The target is a DRBM domain-containing protein from Polyporales, possibly just one domain of it: MSLNDGTVALNNLLQQKNQLTLLSWEESRSGPHHAPLWTSICKINGQEIARGTGAAKYLARDMAAKAAHEYLTQAAAGQ

The starting binder is a nanobody (VHH), numbered sequentially along its chain: EVQLVESGGGLVQAGGSLRLSCVASGITFPNGAMAWYRQPPGNERDWVATIVNGLTVEADSVKGRFTVSRDNAKNTLYLQMNSLEPEDTATYYCWDRKSNIWGQGTLVTVSS

Backbone model:
Amino acid sequence: MSLNDGTVALNNLLQQKNQLTLLSWEESRSGPHHAPLWTSICKINGQEIARGTGAAKYLARDMAAKAAHEYLTQAAAGQ
Amino acid sequence: EVQLVESGGGLVQAGGSLRLSCVASGITFPNGAMAWYRQPPGNERDWVATIVNGLTVEADSVKGRFTVSRDNAKNTLYLQMNSLEPEDTATYYCWDRKSNIWGQGTLVTVSS
Repeated sequence: MSLNDGTVALNNLLQQKNQLTLLSWEESRSGPHHAPLWTSICKINGQEIARGTGAAKYLARDMAAKAAHEYLTQAAAGQ
Repeated sequence: EVQLVESGGGLVQAGGSLRLSCVASGITFPNGAMAWYRQPPGNERDWVATIVNGLTVEADSVKGRFTVSRDNAKNTLYLQMNSLEPEDTATYYCWDRKSNIWGQGTLVTVSS
């Protein structure tokens, strides 16, 4: 999979069904201001389905979006 | 004991419709993800559709033709399949993500 295209994949999946309004994000920052850790939580209708972390907000969100896309479309095959 | 039992498969002519059911026992359907997968003869199991907390998504190959839904009061997941094509021929499985339990499958055969 390409790096940093999780947000694109998730948006493409949801946009075609007009379901983007069910998607929401909670984001927070922790750690010292010179080395912050961002956490993004992806929710569907208020329920967490995935989260991600990163040194920048967009990295945490992209990680969370990739995990959400996999949550919605991935087989249970365990690889 | 958690079990998922699919039903509703069968032989149908191209252009026809079927509705598959998946009844769960031993669990209550929370707002977690459930999905339909299919395994065409001689091939790997492919994702078909997912429902989670009011959101539904379908694979591109079935978009506009298949609709996933569920009735939490009946612990039942549905797959409405319209405009069926021969390439839709497969064994269809339901899957509950939380328990990681699969049903035994129901065979759908679409003839030309």

The site combines helical stretches around target Leu13 to Leu22 and Tyr71 to Thr73, strand residues Ile44 and Gln47, and adjoining loops. The binder meets it with all three CDRs and framework residues such as Tyr37 and Trp47. Every structure and outcome here is computed, and none has been confirmed by experiment.

## Step 1: G54L/V57T

With G54L/V57T, the binder is predicted to bind far less avidly. In the parent sequence, the best design so far, CDR2 residue Gly54 grazes target Gln19 and Leu22, while Val57 rests against target Leu13. The variant has no reliable pose. Added bulk at 54 or added polarity at 57 could be responsible.

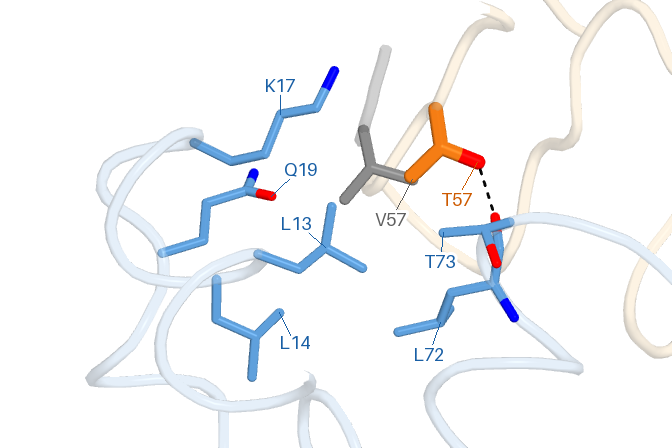
V57T (old side chain gray, new orange) near target Leu13, Leu14 and Leu72 (blue). Each close-up shows one of several predicted models, with close polar atoms joined by dashes; the text goes by what most predictions agree on, which may be fewer bonds.

## Step 2: R97W

The predicted verdict on R97W is a severely impaired binder. Arg97 in CDR3 lies against target Tyr71, whereas the tryptophan variant cannot be placed with confidence. A rigid double ring may be a poor replacement for a flexible, charged side chain.

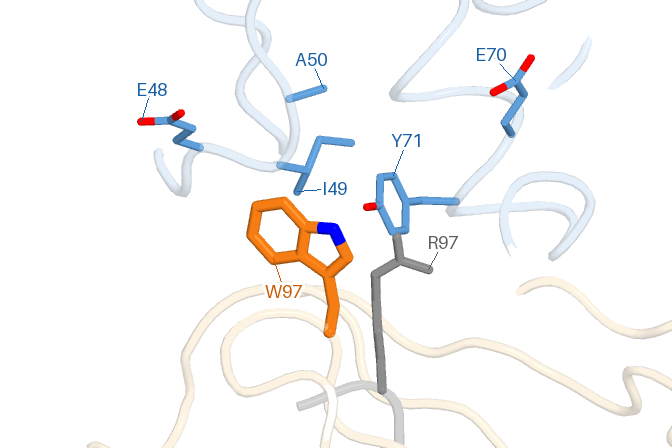
R97W with target Ile49, Glu70 and Tyr71.

## Step 3: V57W

When V57W is modeled, the complex is strongly destabilized. Binder Val57 makes a compact hydrophobic contact with target Leu13, and tryptophan leaves no dependable pose. It is probably too large for the space.

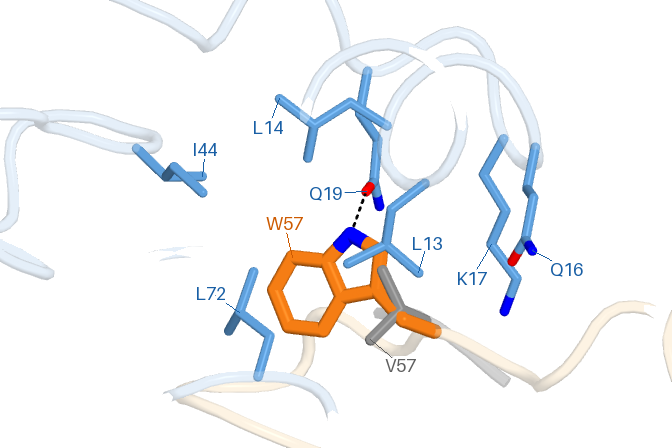
V57W with target Leu13, Leu14 and Lys17.

## Step 4: T56F/R97H

T56F/R97H is instructive because it greatly impairs predicted binding. Thr56 in CDR2 hydrogen-bonds through its backbone to target Gln19, and binder Arg97 contacts target Tyr71. With rings at both positions, the binding mode becomes uncertain, and neither substitution can be singled out.

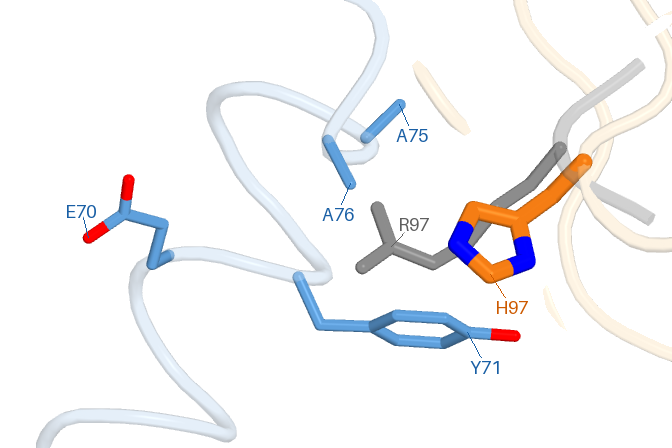
R97H with target Glu70, Tyr71 and Ala75.

## Step 5: V57T

With V57T alone, the binder is expected to hold the target far more weakly. No credible pose emerges. Threonine has nearly valine's shape but trades a methyl for a hydroxyl, suggesting that target Leu13 needs a nonpolar partner. This substitution could account for step 1 by itself.

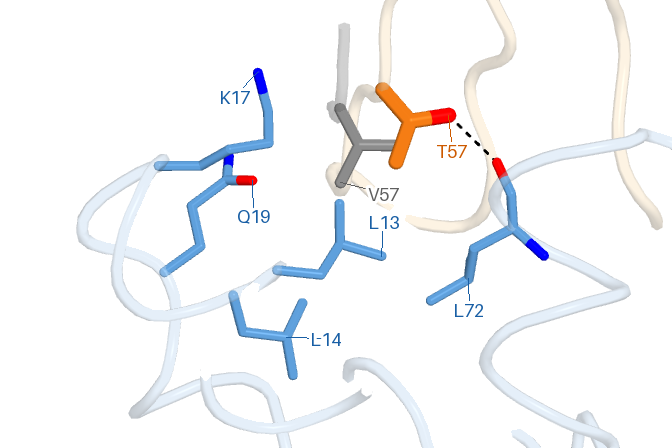
V57T with target Leu13, Gln19 and Leu72.

## Step 6: G32T

For G32T, the computed verdict is an improved binder. Gly32 in CDR1 brushes target Gln47 and Tyr71, and threonine brushes only Gln47, so the contacts do not explain the gain. Replacing a flexible glycine may steady the loop. G32T joins the parent sequence.

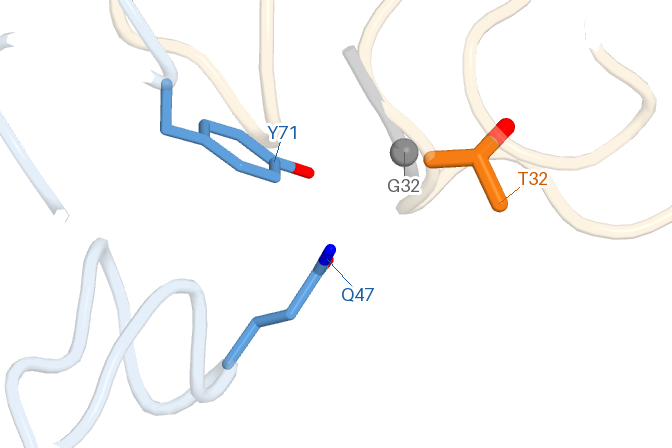
G32T with target Gln47 and Tyr71.

## Step 7: F29D/N53A

Modeling F29D/N53A gives a more stable complex. Neither residue at CDR1 position 29 touches the target consistently. In CDR2, Asn53 hydrogen-bonds to the backbone of target Ile44 and Asn45 and leans on Gln47. Alanine gives up these contacts, but keeps a bond from its own backbone to Asn45 and nestles against Ile44. A nonpolar group may suit that isoleucine, though the credit cannot be divided. Both substitutions carry forward.

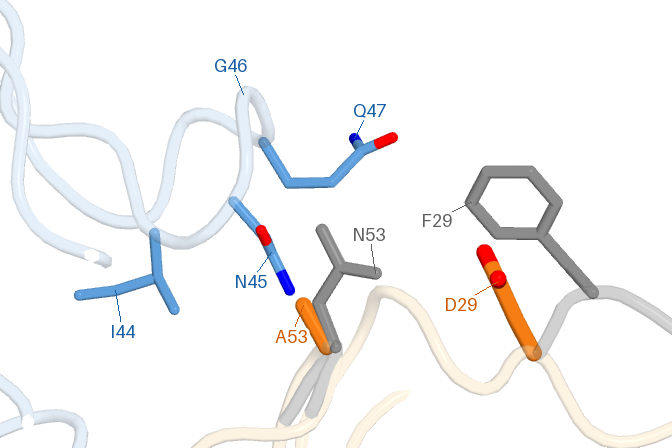
N53A and F29D, with target Ile44, Asn45 and Gln47.

## Step 8: P30S/A53L

P30S/A53L is instructive because it leaves predicted binding about the same. CDR1 position 30 makes no lasting target contact as proline or serine. Binder Leu53 keeps alanine's contacts with target Ile44 and Asn45 and also reaches Gln47. There seems to be room here, with no evident reward for filling it. The parent sequence stands.

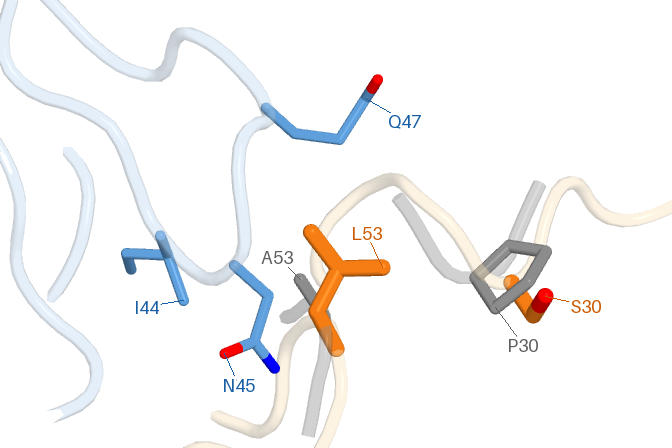
A53L and P30S, with target Ile44, Asn45 and Gln47.

## Step 9: L55F

With L55F, predicted avidity for the target falls sharply. Leu55 in CDR2 sits among target Leu14, Gln19, Leu22, Ile44 and Leu72, a largely hydrophobic pocket. Phenylalanine touches all of these plus Lys17, but binder Ala53 loses contact with Ile44. The ring may wedge the loop out of place, so touching more residues need not mean fitting better.

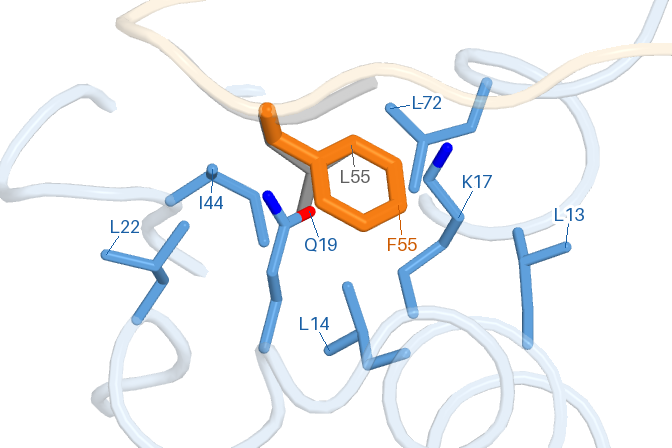
L55F with target Leu14, Leu22, Ile44 and Leu72.

## Step 10: T50K/L55I

The modeled verdict on T50K/L55I is a much weaker binder. Thr50 in CDR2 rests on target Leu72 and hydrogen-bonds to its backbone, while binder Leu55 fills the neighboring pocket. The variant finds no convincing pose. Lysine brings length and charge to a close contact, and isoleucine branches earlier than leucine, so either could spoil the fit.

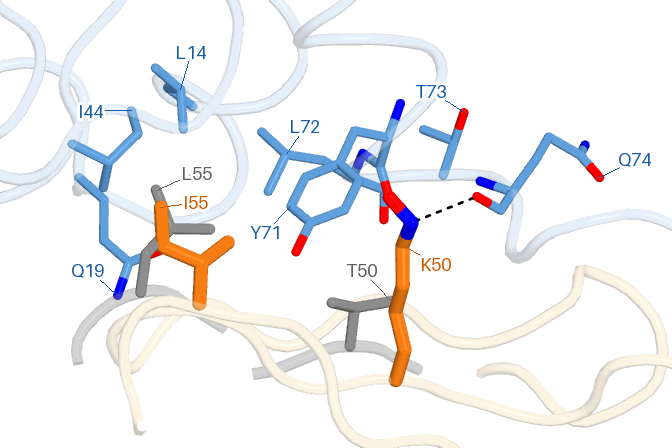
L55I and T50K, with target Leu14, Ile44 and Leu72.

## Step 11: A35N/R97L

When A35N/R97L is modeled, the complex loses much of its stability. Ala35 in CDR1 has no regular target contact, but binder Arg97 lies against target Tyr71 and, in this parent sequence, bonds to the Ala75 backbone. The variant's placement is unreliable. Leucine cannot supply that hydrogen bond, although Asn35 might also disturb the binder itself.

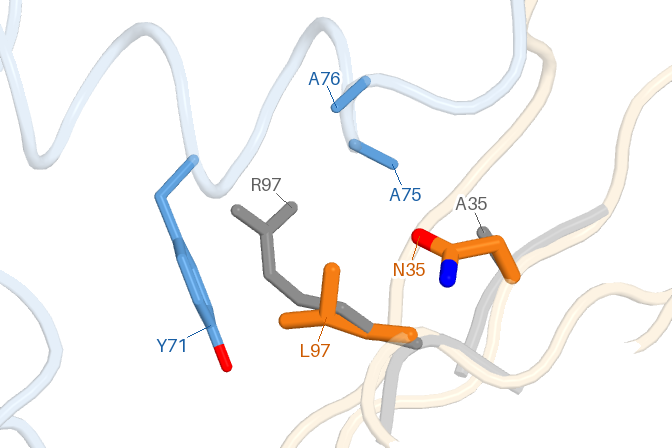
R97L and A35N, laid onto the earlier design's pose, with target Tyr71, Ala75 and Ala76.

## Step 12: T56E

T56E is instructive because it improves predicted binding. Binder Thr56 hydrogen-bonds to target Lys17 and, through its backbone, to Gln19. Glu56 uses its backbone for both. Its negative charge may suit the nearby lysine, though no salt bridge appears. Elsewhere, binder Arg97 gains bonds to the backbone of target Tyr71 and Gln74, and binder Asn100 meets target Gln79, suggesting a small shift in seating. T56E enters the parent sequence.

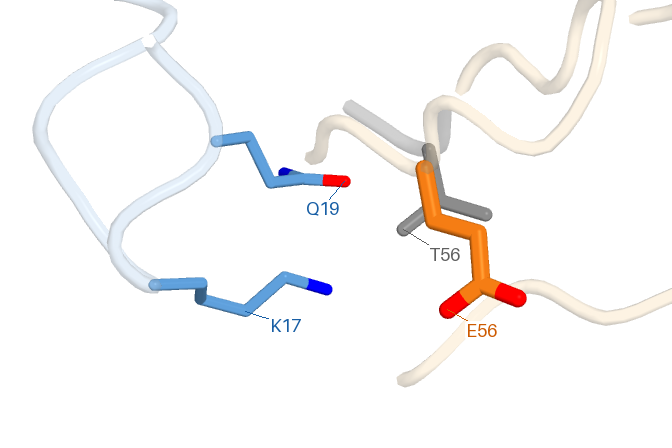
T56E with target Lys17 and Gln19.

## Step 13: R97M

With R97M, the binder is expected to bind much less avidly. Methionine keeps arginine's contact with target Tyr71 but cannot make its bonds to the Tyr71 and Gln74 backbone. Binder Tyr37 also loses its packing against target Ala75, while binder Trp47 and Glu56 lose hydrogen bonds to target Leu72 and Lys17, respectively. Arginine's polar tip may help align the whole interface, consistent with the other substitutions at 97.

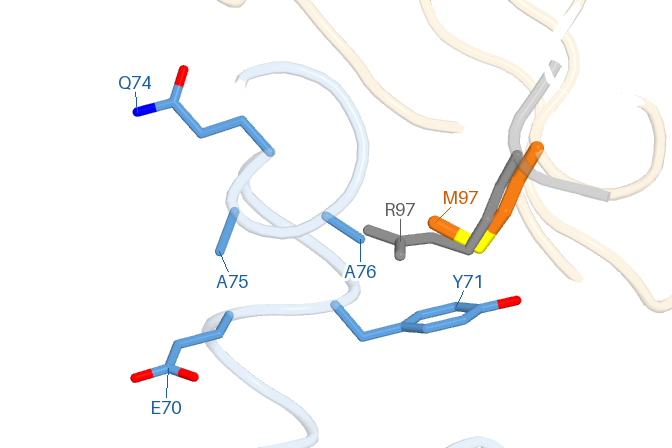
R97M with target Tyr71, Gln74 and Ala75.

## Step 14: G54Y/V57I

The predicted verdict on G54Y/V57I is a greatly impaired binder. Like glycine, binder Tyr54 only skims target Gln19, Leu22 and Asn45, and Ile57 keeps valine's contact with target Leu13. However, binder Ala53 and Glu56 lose their backbone bonds to target Asn45 and Lys17, respectively, and binder Trp95 leaves target Ala76. Either substitution may distort or displace CDR2.

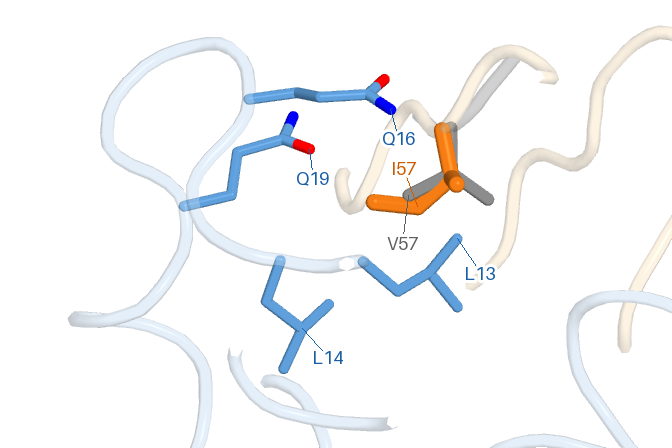
V57I with target Leu13, Leu14 and Gln16.

## Step 15: L55R/E58N

Modeling L55R/E58N strongly destabilizes the complex, and no trustworthy pose remains. Arginine puts a charge where binder Leu55 meets the hydrophobic pocket. Asparagine removes the charge with which CDR2 residue Glu58 forms a salt bridge to target Lys17. Both could plausibly contribute.

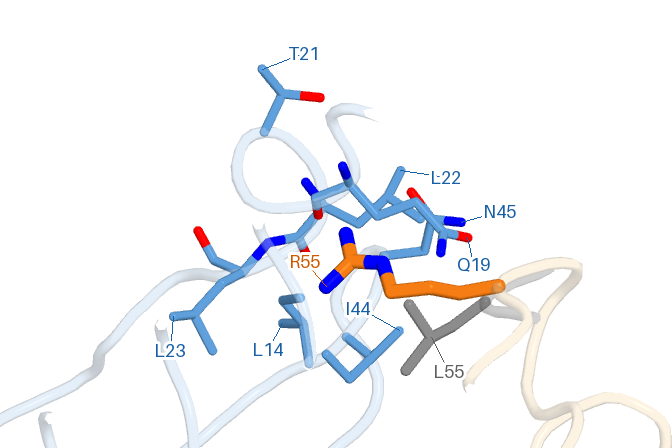
L55R, laid onto the earlier design's pose, with target Leu14, Leu22 and Ile44.

## Step 16: G54S/L55R

G54S/L55R is instructive because it severely impairs predicted binding. Binder Gly54's light contacts and Leu55's extensive ones give way to an unresolved pose. Glu58 is retained this time, which points toward the shared arginine, but serine may also restrict a turn that needs glycine.

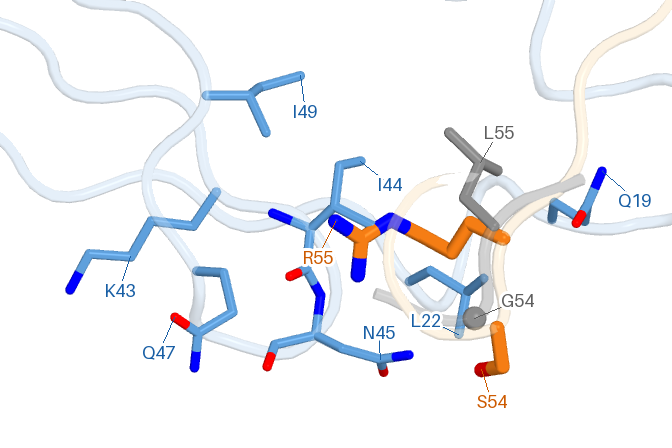
L55R and G54S, laid onto the earlier design's pose, with target Gln19, Leu22 and Ile44.

## The resulting design

The best design overall comes from step 12 and carries F29D/G32T/N53A/T56E: EVQLVESGGGLVQAGGSLRLSCVASGITDPNTAMAWYRQPPGNERDWVATIVAGLEVEADSVKGRFTVSRDNAKNTLYLQMNSLEPEDTATYYCWDRKSNIWGQGTLVTVSS

It is predicted to bind far better than the starting nanobody, with moderate confidence in the modeled interface.

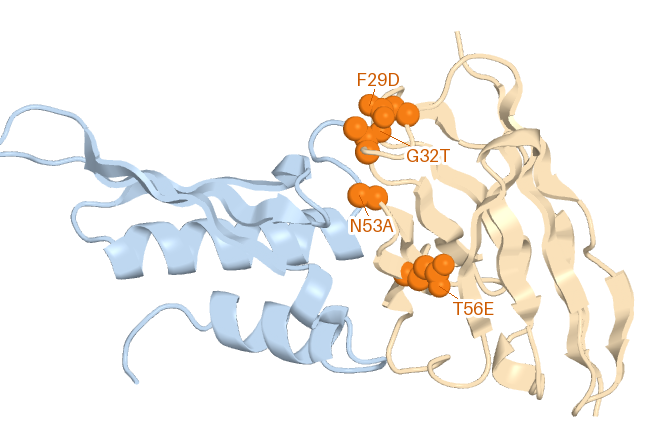
The final complex, with the target pale blue, the binder pale orange and side chains that differ from the start as orange spheres.

## What the target wants

The predictions favor a closely fitted CDR2: leucine at 55 in the pocket of target Leu14, Leu22, Ile44 and Leu72, and valine at 57 against target Leu13. They favor glutamate at 56 near target Lys17, with Glu58 supplying the salt bridge. In CDR3, they favor arginine at 97, which both lies against target Tyr71 and bonds to the nearby backbone.

Binder Tyr37, Trp47 and Thr50 add hydrogen bonds to the backbone of target Leu72 or Ala75, though none is tested alone. Threonine is preferred to glycine at 32. Position 53 accommodates alanine or leucine, and Asp29 is supported only together with Ala53.

The predictions argue against an aromatic ring at 55, a hydroxyl or large ring at 57, and replacing Arg97 with a hydrophobic residue. Charge at 55 and any replacement of Gly54 also look best avoided, although that evidence comes only from paired substitutions.